# Substitution by substitution: a nanobody against a ParE-like toxin domain

The target was a type II bacterial toxin-antitoxin system ParE-like toxin domain-containing protein.

Target sequence: MWDADFDNLFRRQYKRLDSQLQKRVDDAVAEIVGSEDPTKLGEQKRGHLKHFYAYDLGRQYRIIYNISYNTKTIIFSNVGSHKQVYGKD

Starting nanobody, numbered sequentially along the chain: QVKLEESGGGLVQAGGSLRLSCAASGRISTIAETGWFRQTPGKERELVAAIKSNTGSTHYADSVKGRFTISRDNAKSTVYLQMNSLKPEDTAVYYCAARGWLKEYDYWGPGTQVTVSS

Predicted complex (target, then binder):
Amino acid sequence: MWDADFDNLFRRQYKRLDSQLQKRVDDAVAEIVGSEDPTKLGEQKRGHLKHFYAYDLGRQYRIIYNISYNTKTIIFSNVGSHKQVYGKD
Amino acid sequence: QVKLEESGGGLVQAGGSLRLSCAASGRISTIAETGWFRQTPGKERELVAAIKSNTGSTHYADSVKGRFTISRDNAKSTVYLQMNSLKPEDTAVYYCAARGWLKEYDYWGPGTQVTVSS
Repeated sequence: MWDADFDNLFRRQYKRLDSQLQKRVDDAVAEIVGSEDPTKLGEQKRGHLKHFYAYDLGRQYRIIYNISYNTKTIIFSNVGSHKQVYGKD
Repeated sequence: QVKLEESGGGLVQAGGSLRLSCAASGRISTIAETGWFRQTPGKERELVAAIKSNTGSTHYADSVKGRFTISRDNAKSTVYLQMNSLKPEDTAVYYCAARGWLKEYDYWGPGTQVTVSS
């Protein structure tokens, strides 16, 4: 079981989603924080972003998160379309 | 799509104890935090105690610290409020409420009356 921390950008992006996508995010966040190994729920990003994971929400949307093992916390950075999550570091 | 139902309210003498229960059903996996609120006539609801689903971390209003204990039984999807050393000032309607990770308290039970006589 993990704690959760949400970046302000993630919160703003979440508020802009339609209600169906918000429900998908709610379910995904619950799944990630309740998992034993959250690295298995998303695809690891490449390069200098290799510490981040992308959870597929469908509809070309995804959640970007990383794991702080020393605080046992999942850090949720972004949620949005494929374009919005590219280039984030 | 979360339903909350309180039980355990009633009349009790000052110094006595009551245990409130809040049973949750529906999409309960999305609940991040469950809280007990109370309301007296003419005043706004105030948070009494809250518990996080994932960590079990608790928070209490100053007025109830040391007297009230919030706890949970995940197998029964139930959150409890143990109220000890009750005072007439604790008289109120007590509401169970729940919120998701990214939302305010959106789900509310119908409330249960607690009356503490002197």

Every structure and effect described here was computed by a prediction model, and none was measured.

## Round 1: Ile28Thr and Glu33Arg

Binder residues Ile28 and Glu33, both in the CDR1 loop, had no steady contact with the target. Together, Ile28Thr and Glu33Arg were expected to improve binding, and this design became the parent for the next round.

Neither new residue settled against the target, although binder Asn54 now rested on target Met1. Any benefit was probably indirect, and the contacts did not reveal its source.

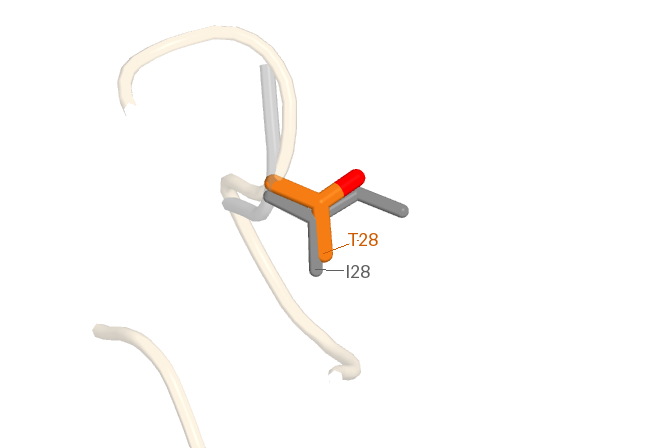
Ile28Thr, with the old side chain gray and the new one orange; target residues, blue in other close-ups, are too distant to appear. These views use one predicted model apiece and draw its polar contacts as dashes; some don't hold up in repeat predictions, and the text doesn't count them.

## Round 2: Asn54Phe and Trp101Tyr

In CDR2, Asn54 touched target Met1 and hydrogen-bonded to the backbone of target Trp2. In CDR3, Trp101 covered the target's Ala4, Phe6, Val29 and Val33. In this model, Asn54Phe with Trp101Tyr appeared to leave the nanobody worse at binding.

Tyr101 kept that hydrophobic patch and added target Ala30, while Phe54 lay against target Met1, Val33 and Gly34. A phenyl ring cannot replace asparagine's hydrogen bond, which may explain the loss.

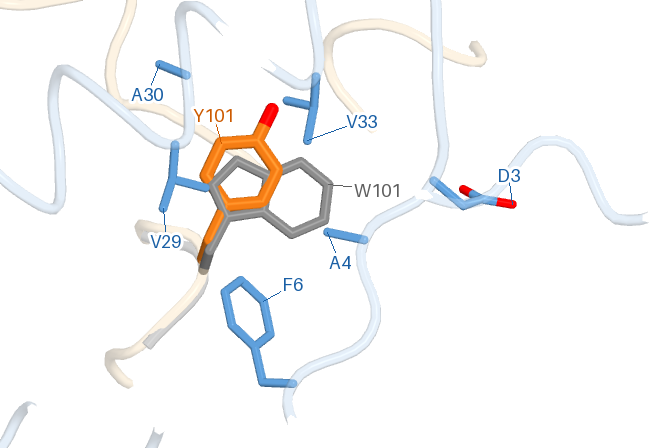
Trp101Tyr among target Ala4, Phe6, Val29, Ala30 and Val33.

## Round 3: Ser53Thr and Tyr105Phe

Ser53 in CDR2 only grazed target Met1, and Tyr105 in CDR3 had no regular partner on the target. With Ser53Thr and Tyr105Phe in place, the target was predicted to be engaged less well than by the parent.

Neither replacement made a lasting contact, so the interface offered little explanation for the cost of these conservative changes.

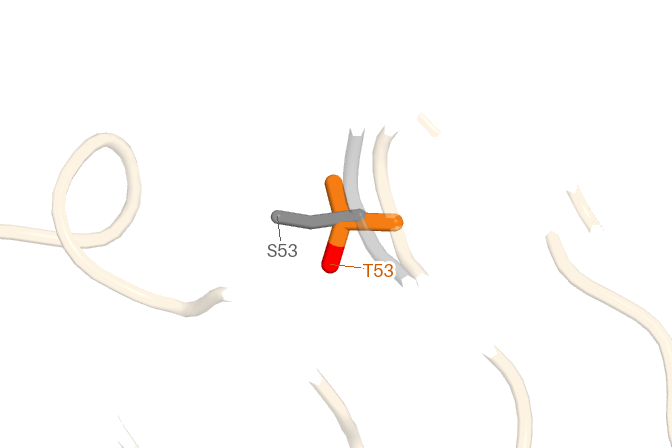
Ser53Thr, with no target residue near enough to draw.

## Round 4: Thr30His and Leu102Val

Thr30 in CDR1 leaned on target Asp26, while Leu102 in CDR3 nestled among the target's aromatic Phe6, Phe10 and Tyr14. Thr30His plus Leu102Val was expected to weaken binding.

His30 hydrogen-bonded to target Asp27, and Val102 kept the aromatic contacts while its backbone bonded to target Arg11. However, binder Trp101 lost touch with target Phe6. The new hydrogen bonds may not have made up for looser hydrophobic packing.

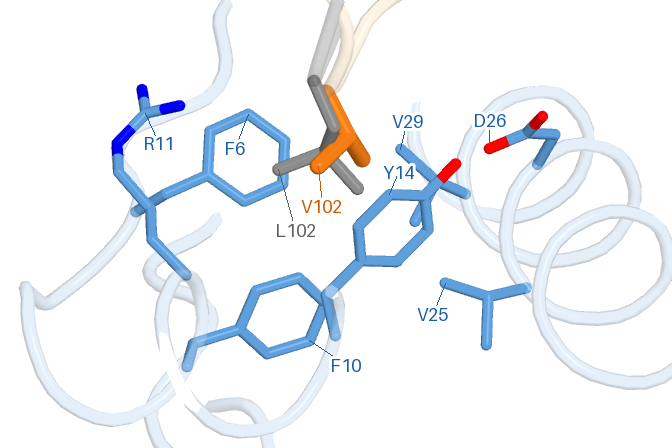
Leu102Val beside target Phe6, Phe10, Arg11 and Tyr14.

## Round 5: Thr30Ser and Thr55Asn

Binder Thr30 sat against target Asp26, and Thr55 in CDR2 against target Asp3. In the model, Thr30Ser and Thr55Asn appeared to make a poorer binder.

Ser30 merely brushed target Ala30, and Asn55 held no steady contact. Binder Asn54 traded its bond to the target's Trp2 backbone for one to Asp3, and binder Trp101 reached target Met1. Losing the threonines' packing plausibly outweighed those gains.

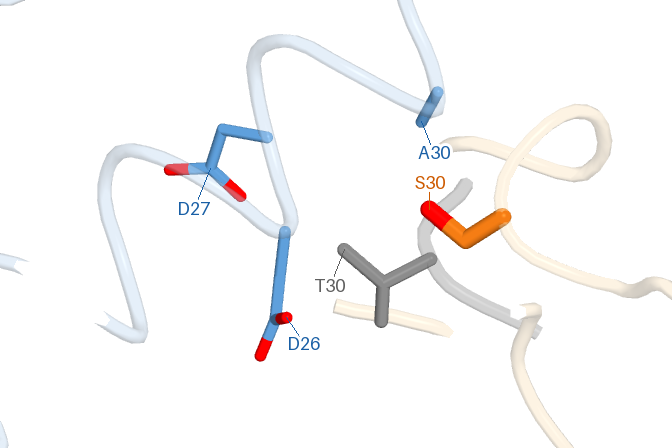
Thr30Ser near target Asp26, Asp27 and Ala30.

## Round 6: Lys52Phe and Lys103Ile

Lys52 in CDR2 formed a salt bridge with target Asp3. Lys103 in CDR3 formed another with target Asp26 and lay along target Tyr14. With Lys52Phe and Lys103Ile in place, predicted engagement fell far below the parent's.

The model could not place this variant with confidence. Hydrophobic side chains cannot pair with aspartate's negative charge, so lost salt bridges were a likely cause.

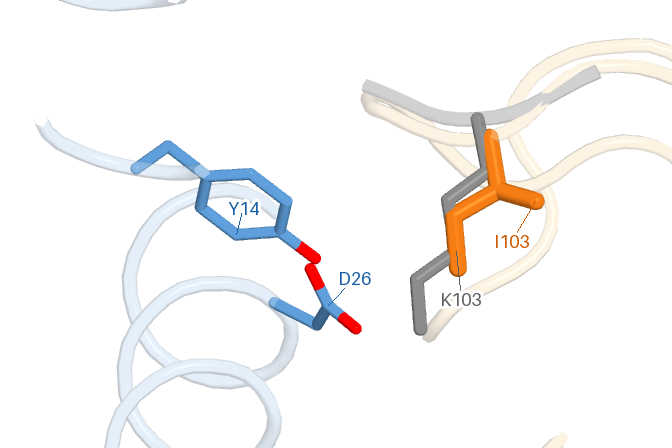
Lys103Ile, laid onto the parent's pose, beside target Tyr14 and Asp26.

## Round 7: Arg99Lys and Trp101Phe

Within CDR3, Arg99 had no steady target contact, whereas Trp101 covered target Ala4, Phe6, Val29 and Val33. Arg99Lys with Trp101Phe was expected to leave binding about as it was, and the parent was retained.

Phe101 covered the same residues, though binder Asn54 slipped off target Met1. The patch seemed to accept a smaller aromatic ring in place of tryptophan.

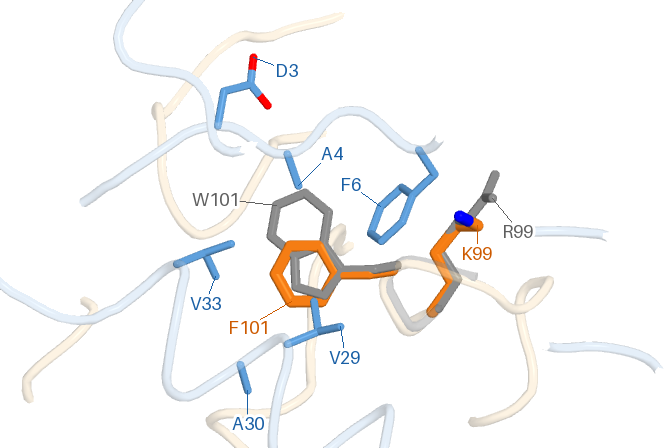
Trp101Phe and Arg99Lys, shown with target Ala4, Phe6, Val29 and Val33.

## Round 8: Arg27Tyr and Lys103Met

Arg27 in CDR1 made a salt bridge with target Asp27 while pressing against the like-charged target Lys23. Binder Lys103 met target Tyr14 and Asp26. In this model, Arg27Tyr and Lys103Met appeared to leave the nanobody far worse at binding.

No reliable bound arrangement emerged. Methionine approximates lysine's shape without its charge, and the pair again removed salt bridges, which probably cost more than any relief from repulsion near target Lys23.

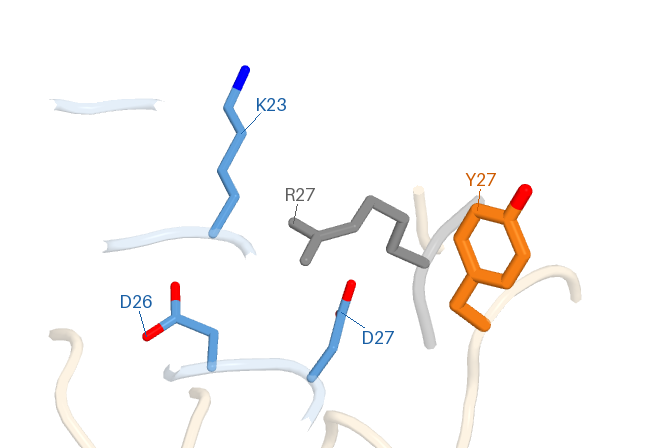
Arg27Tyr near target Lys23, Asp26 and Asp27.

## Round 9: Thr30Leu and Trp101Tyr

Binder Thr30 touched target Asp26, and binder Trp101 spanned the target's strand residues Ala4 and Phe6 and helix residues Val29 and Val33. With Thr30Leu and Trp101Tyr in place, the target was predicted to be engaged better than by the parent. Both were carried forward.

The new residues kept the same partners, so a subtler improvement in fit may have been responsible. Neither could be credited alone, but tyrosine's presence here suggested that Asn54Phe had been the liability in round 2.

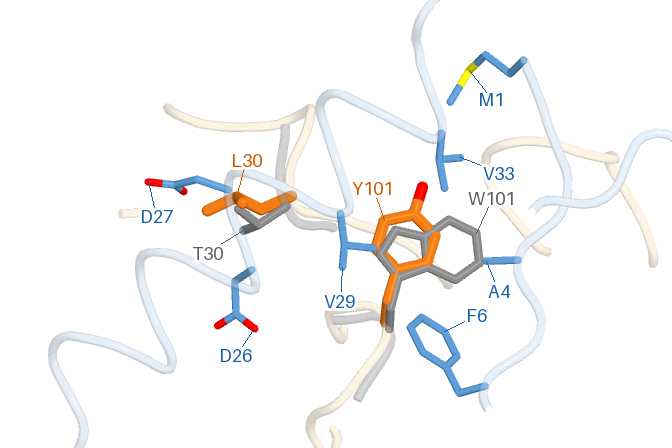
Trp101Tyr and Thr30Leu with target Ala4, Phe6, Asp26, Val29 and Val33.

## Round 10: Tyr101Phe and Leu102Gln

Binder Tyr101 occupied the patch around target Ala4 and Val33, and its neighbor Leu102 contacted target Phe6, Phe10 and Tyr14. Tyr101Phe with Leu102Gln was expected to weaken binding sharply.

The pose was too uncertain to read contacts from. Since phenylalanine at 101 had been tolerated in round 7, the likelier culprit was glutamine, whose polar amide is costly to bury among aromatic rings.

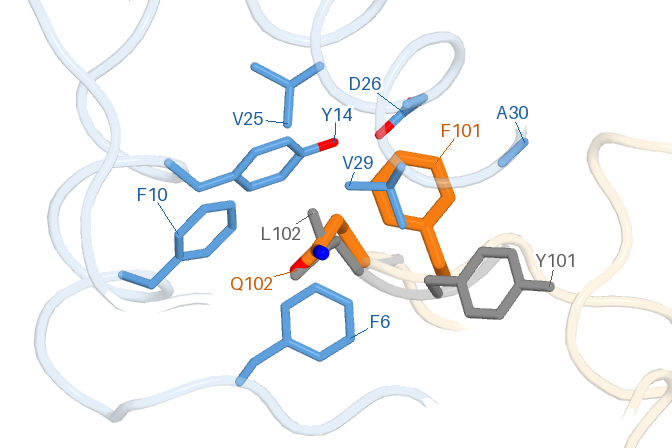
Tyr101Phe and Leu102Gln, overlaid on the parent's pose, with target Phe6, Phe10, Tyr14 and Val29.

## Round 11: Leu30Phe and Leu102Gln

Binder Leu30 rested on target Asp26, and binder Leu102 sat in the target's aromatic cluster. In the model, Leu30Phe and Leu102Gln appeared to produce a much poorer binder.

Again, the nanobody could not be placed reliably. A second steep loss involving Leu102Gln strengthened the case for a hydrophobic residue there, although the bulkier Phe30 could have contributed.

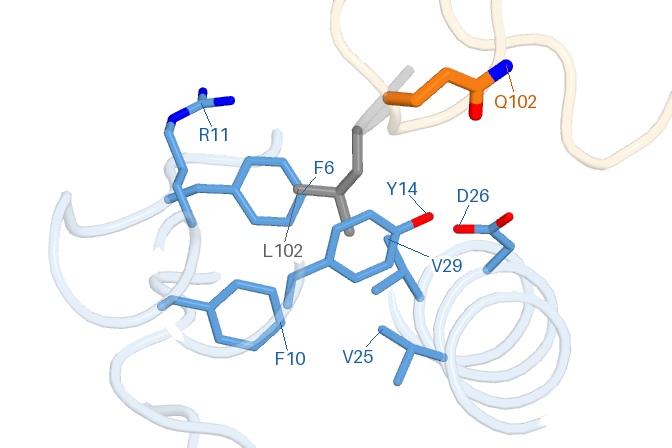
Leu102Gln, overlaid on the parent's pose, among target Phe6, Phe10, Tyr14 and Val25.

## Round 12: Lys52Ser and Lys103Gly

Binder Lys52 paired with target Asp3, while binder Lys103 paired with target Asp26 and hydrogen-bonded to target Tyr14. With Lys52Ser and Lys103Gly in place, modelled engagement was far worse than the parent's.

Neither small replacement held on to the target. Binder Thr55 also lost target Asp3, and binder Tyr101 lost target Ala4. Both small and bulky replacements had now fared badly, pointing to the lysines' charge and reach as the useful features.

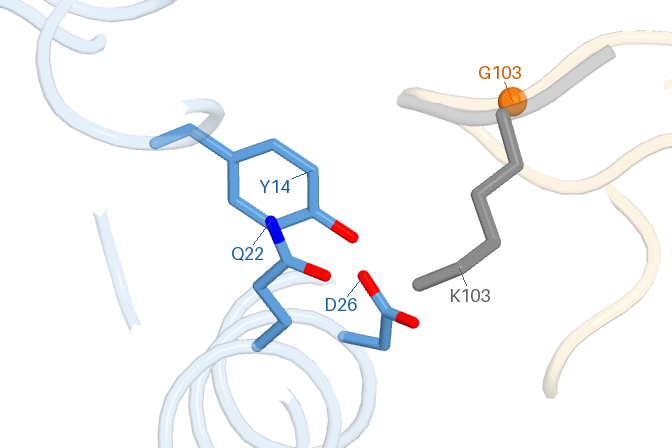
Lys103Gly near target Tyr14, Gln22 and Asp26.

## Round 13: Ala32Glu and Thr55Ile

Ala32 in CDR1 had no steady target partner, and Thr55 in CDR2 touched target Asp3. Ala32Glu with Thr55Ile was expected to improve binding, and the variant became the new parent.

Ile55 stayed against target Asp3, while Glu32 brought a negative charge close to that same aspartate, normally an unfavorable arrangement. Isoleucine's larger surface may have packed better, but the contacts did not clearly explain the gain.

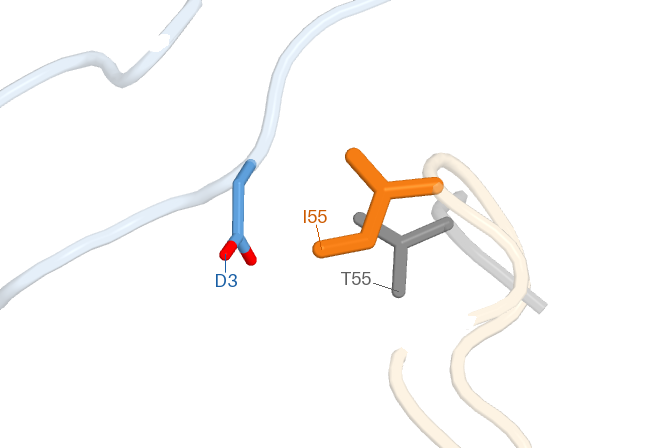
Thr55Ile beside target Asp3.

## Round 14: Ser29Phe and Asn54Phe

Ser29 in CDR1 skimmed target Ala30, and binder Asn54 held target Met1 and the Trp2 backbone. In this model, Ser29Phe and Asn54Phe appeared to leave the nanobody worse at binding.

Phe29 lay against target Asp27 and Ala30, and binder Tyr101 also reached that alanine. Phe54 touched target Gly34 but kept neither of asparagine's contacts. As in round 2, extra packing seemed a poor trade for the backbone hydrogen bond.

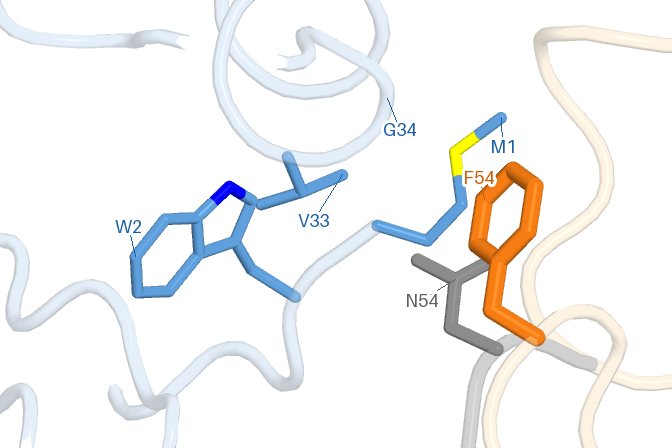
Asn54Phe with target Met1, Trp2, Val33 and Gly34.

## Round 15: Leu30Thr and Arg33Ala

In this parent, binder Leu30 only lightly touched target Asp26, Asp27 and Ala30, and binder Arg33 had no steady contact. With Leu30Thr and Arg33Ala in place, the target was predicted to be held less well than by the parent.

Thr30 made the same glancing contacts and Ala33 made no steady ones, leaving the decline unexplained. Both removed residues had arrived in earlier improvements, so either may have helped indirectly.

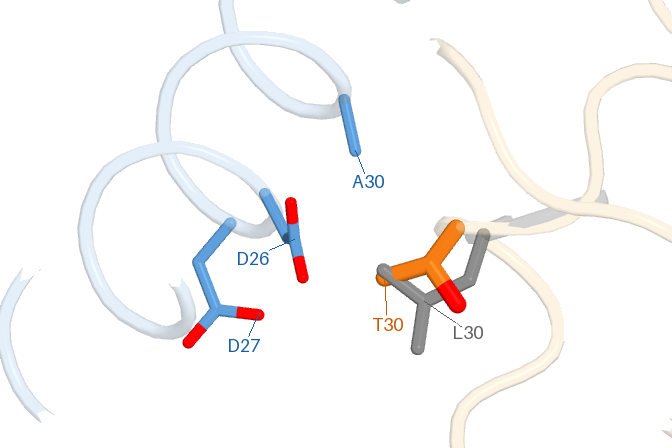
Leu30Thr near target Asp26, Asp27 and Ala30.

## Round 16: Arg27His and Leu30Lys

Binder Arg27 formed a salt bridge with target Asp27, at a stretch of helix that binder Leu30 just grazed. Arg27His with Leu30Lys was expected to weaken binding.

His27 made no lasting contact, and Lys30 took over the bridge to target Asp27. Supplying the charge from another position apparently did not compensate for losing the arginine, the leucine or both.

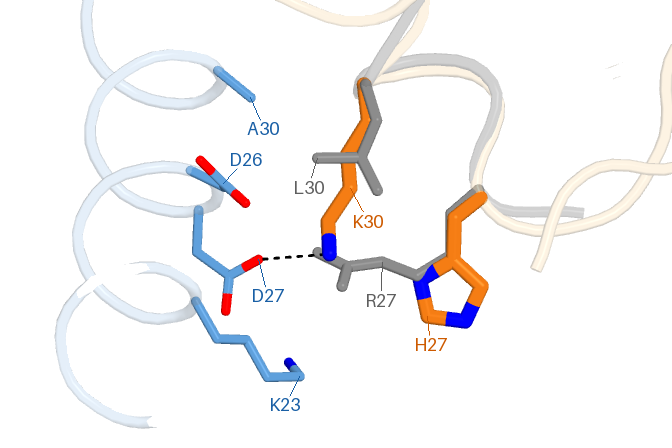
Leu30Lys and Arg27His with target Lys23, Asp26, Asp27 and Ala30.

## What this target wants from a binder

The best design came from round 13 and carried Ile28Thr, Thr30Leu, Ala32Glu, Glu33Arg, Thr55Ile and Trp101Tyr. It was predicted to bind far better than the starting nanobody, with moderate confidence in the modelled interface.

Final sequence: QVKLEESGGGLVQAGGSLRLSCAASGRTSLIERTGWFRQTPGKERELVAAIKSNIGSTHYADSVKGRFTISRDNAKSTVYLQMNSLKPEDTAVYYCAARGYLKEYDYWGPGTQVTVSS

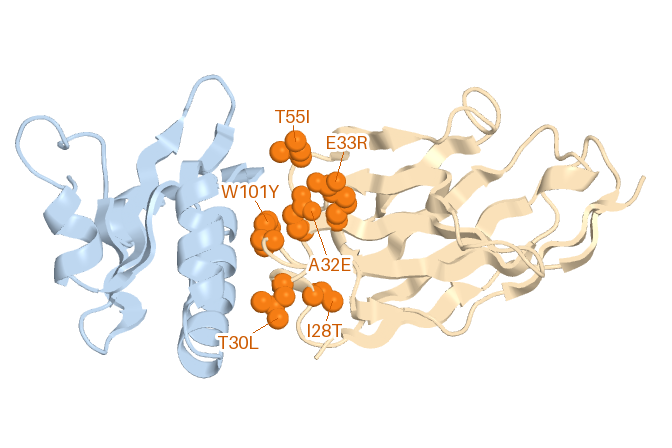
The final complex, with the target pale blue, the binder pale orange and side chains that differ from the start as orange spheres.

The predictions favored a hydrophobic center in CDR3. An aromatic residue at binder position 101 covered target Ala4, Phe6, Val29 and Val33, with tryptophan, phenylalanine and tyrosine all accommodated. Leucine at 102 suited target Phe6, Phe10 and Tyr14.

Around that center, they favored long, positively charged side chains, with binder Arg27, Lys52 and Lys103 meeting target Asp27, Asp3 and Asp26, respectively. Binder Asn54 supplied a hydrogen bond to the target's backbone, and binder Ile55 rested on target Asp3. The binder's Leu30 and Arg33 also seemed worth keeping, despite little direct contact.

The predictions argued most strongly against stripping away the salt bridges or putting polar glutamine at 102, and also against phenylalanine at 54. Because substitutions always came in pairs, each single-position preference remains an inference.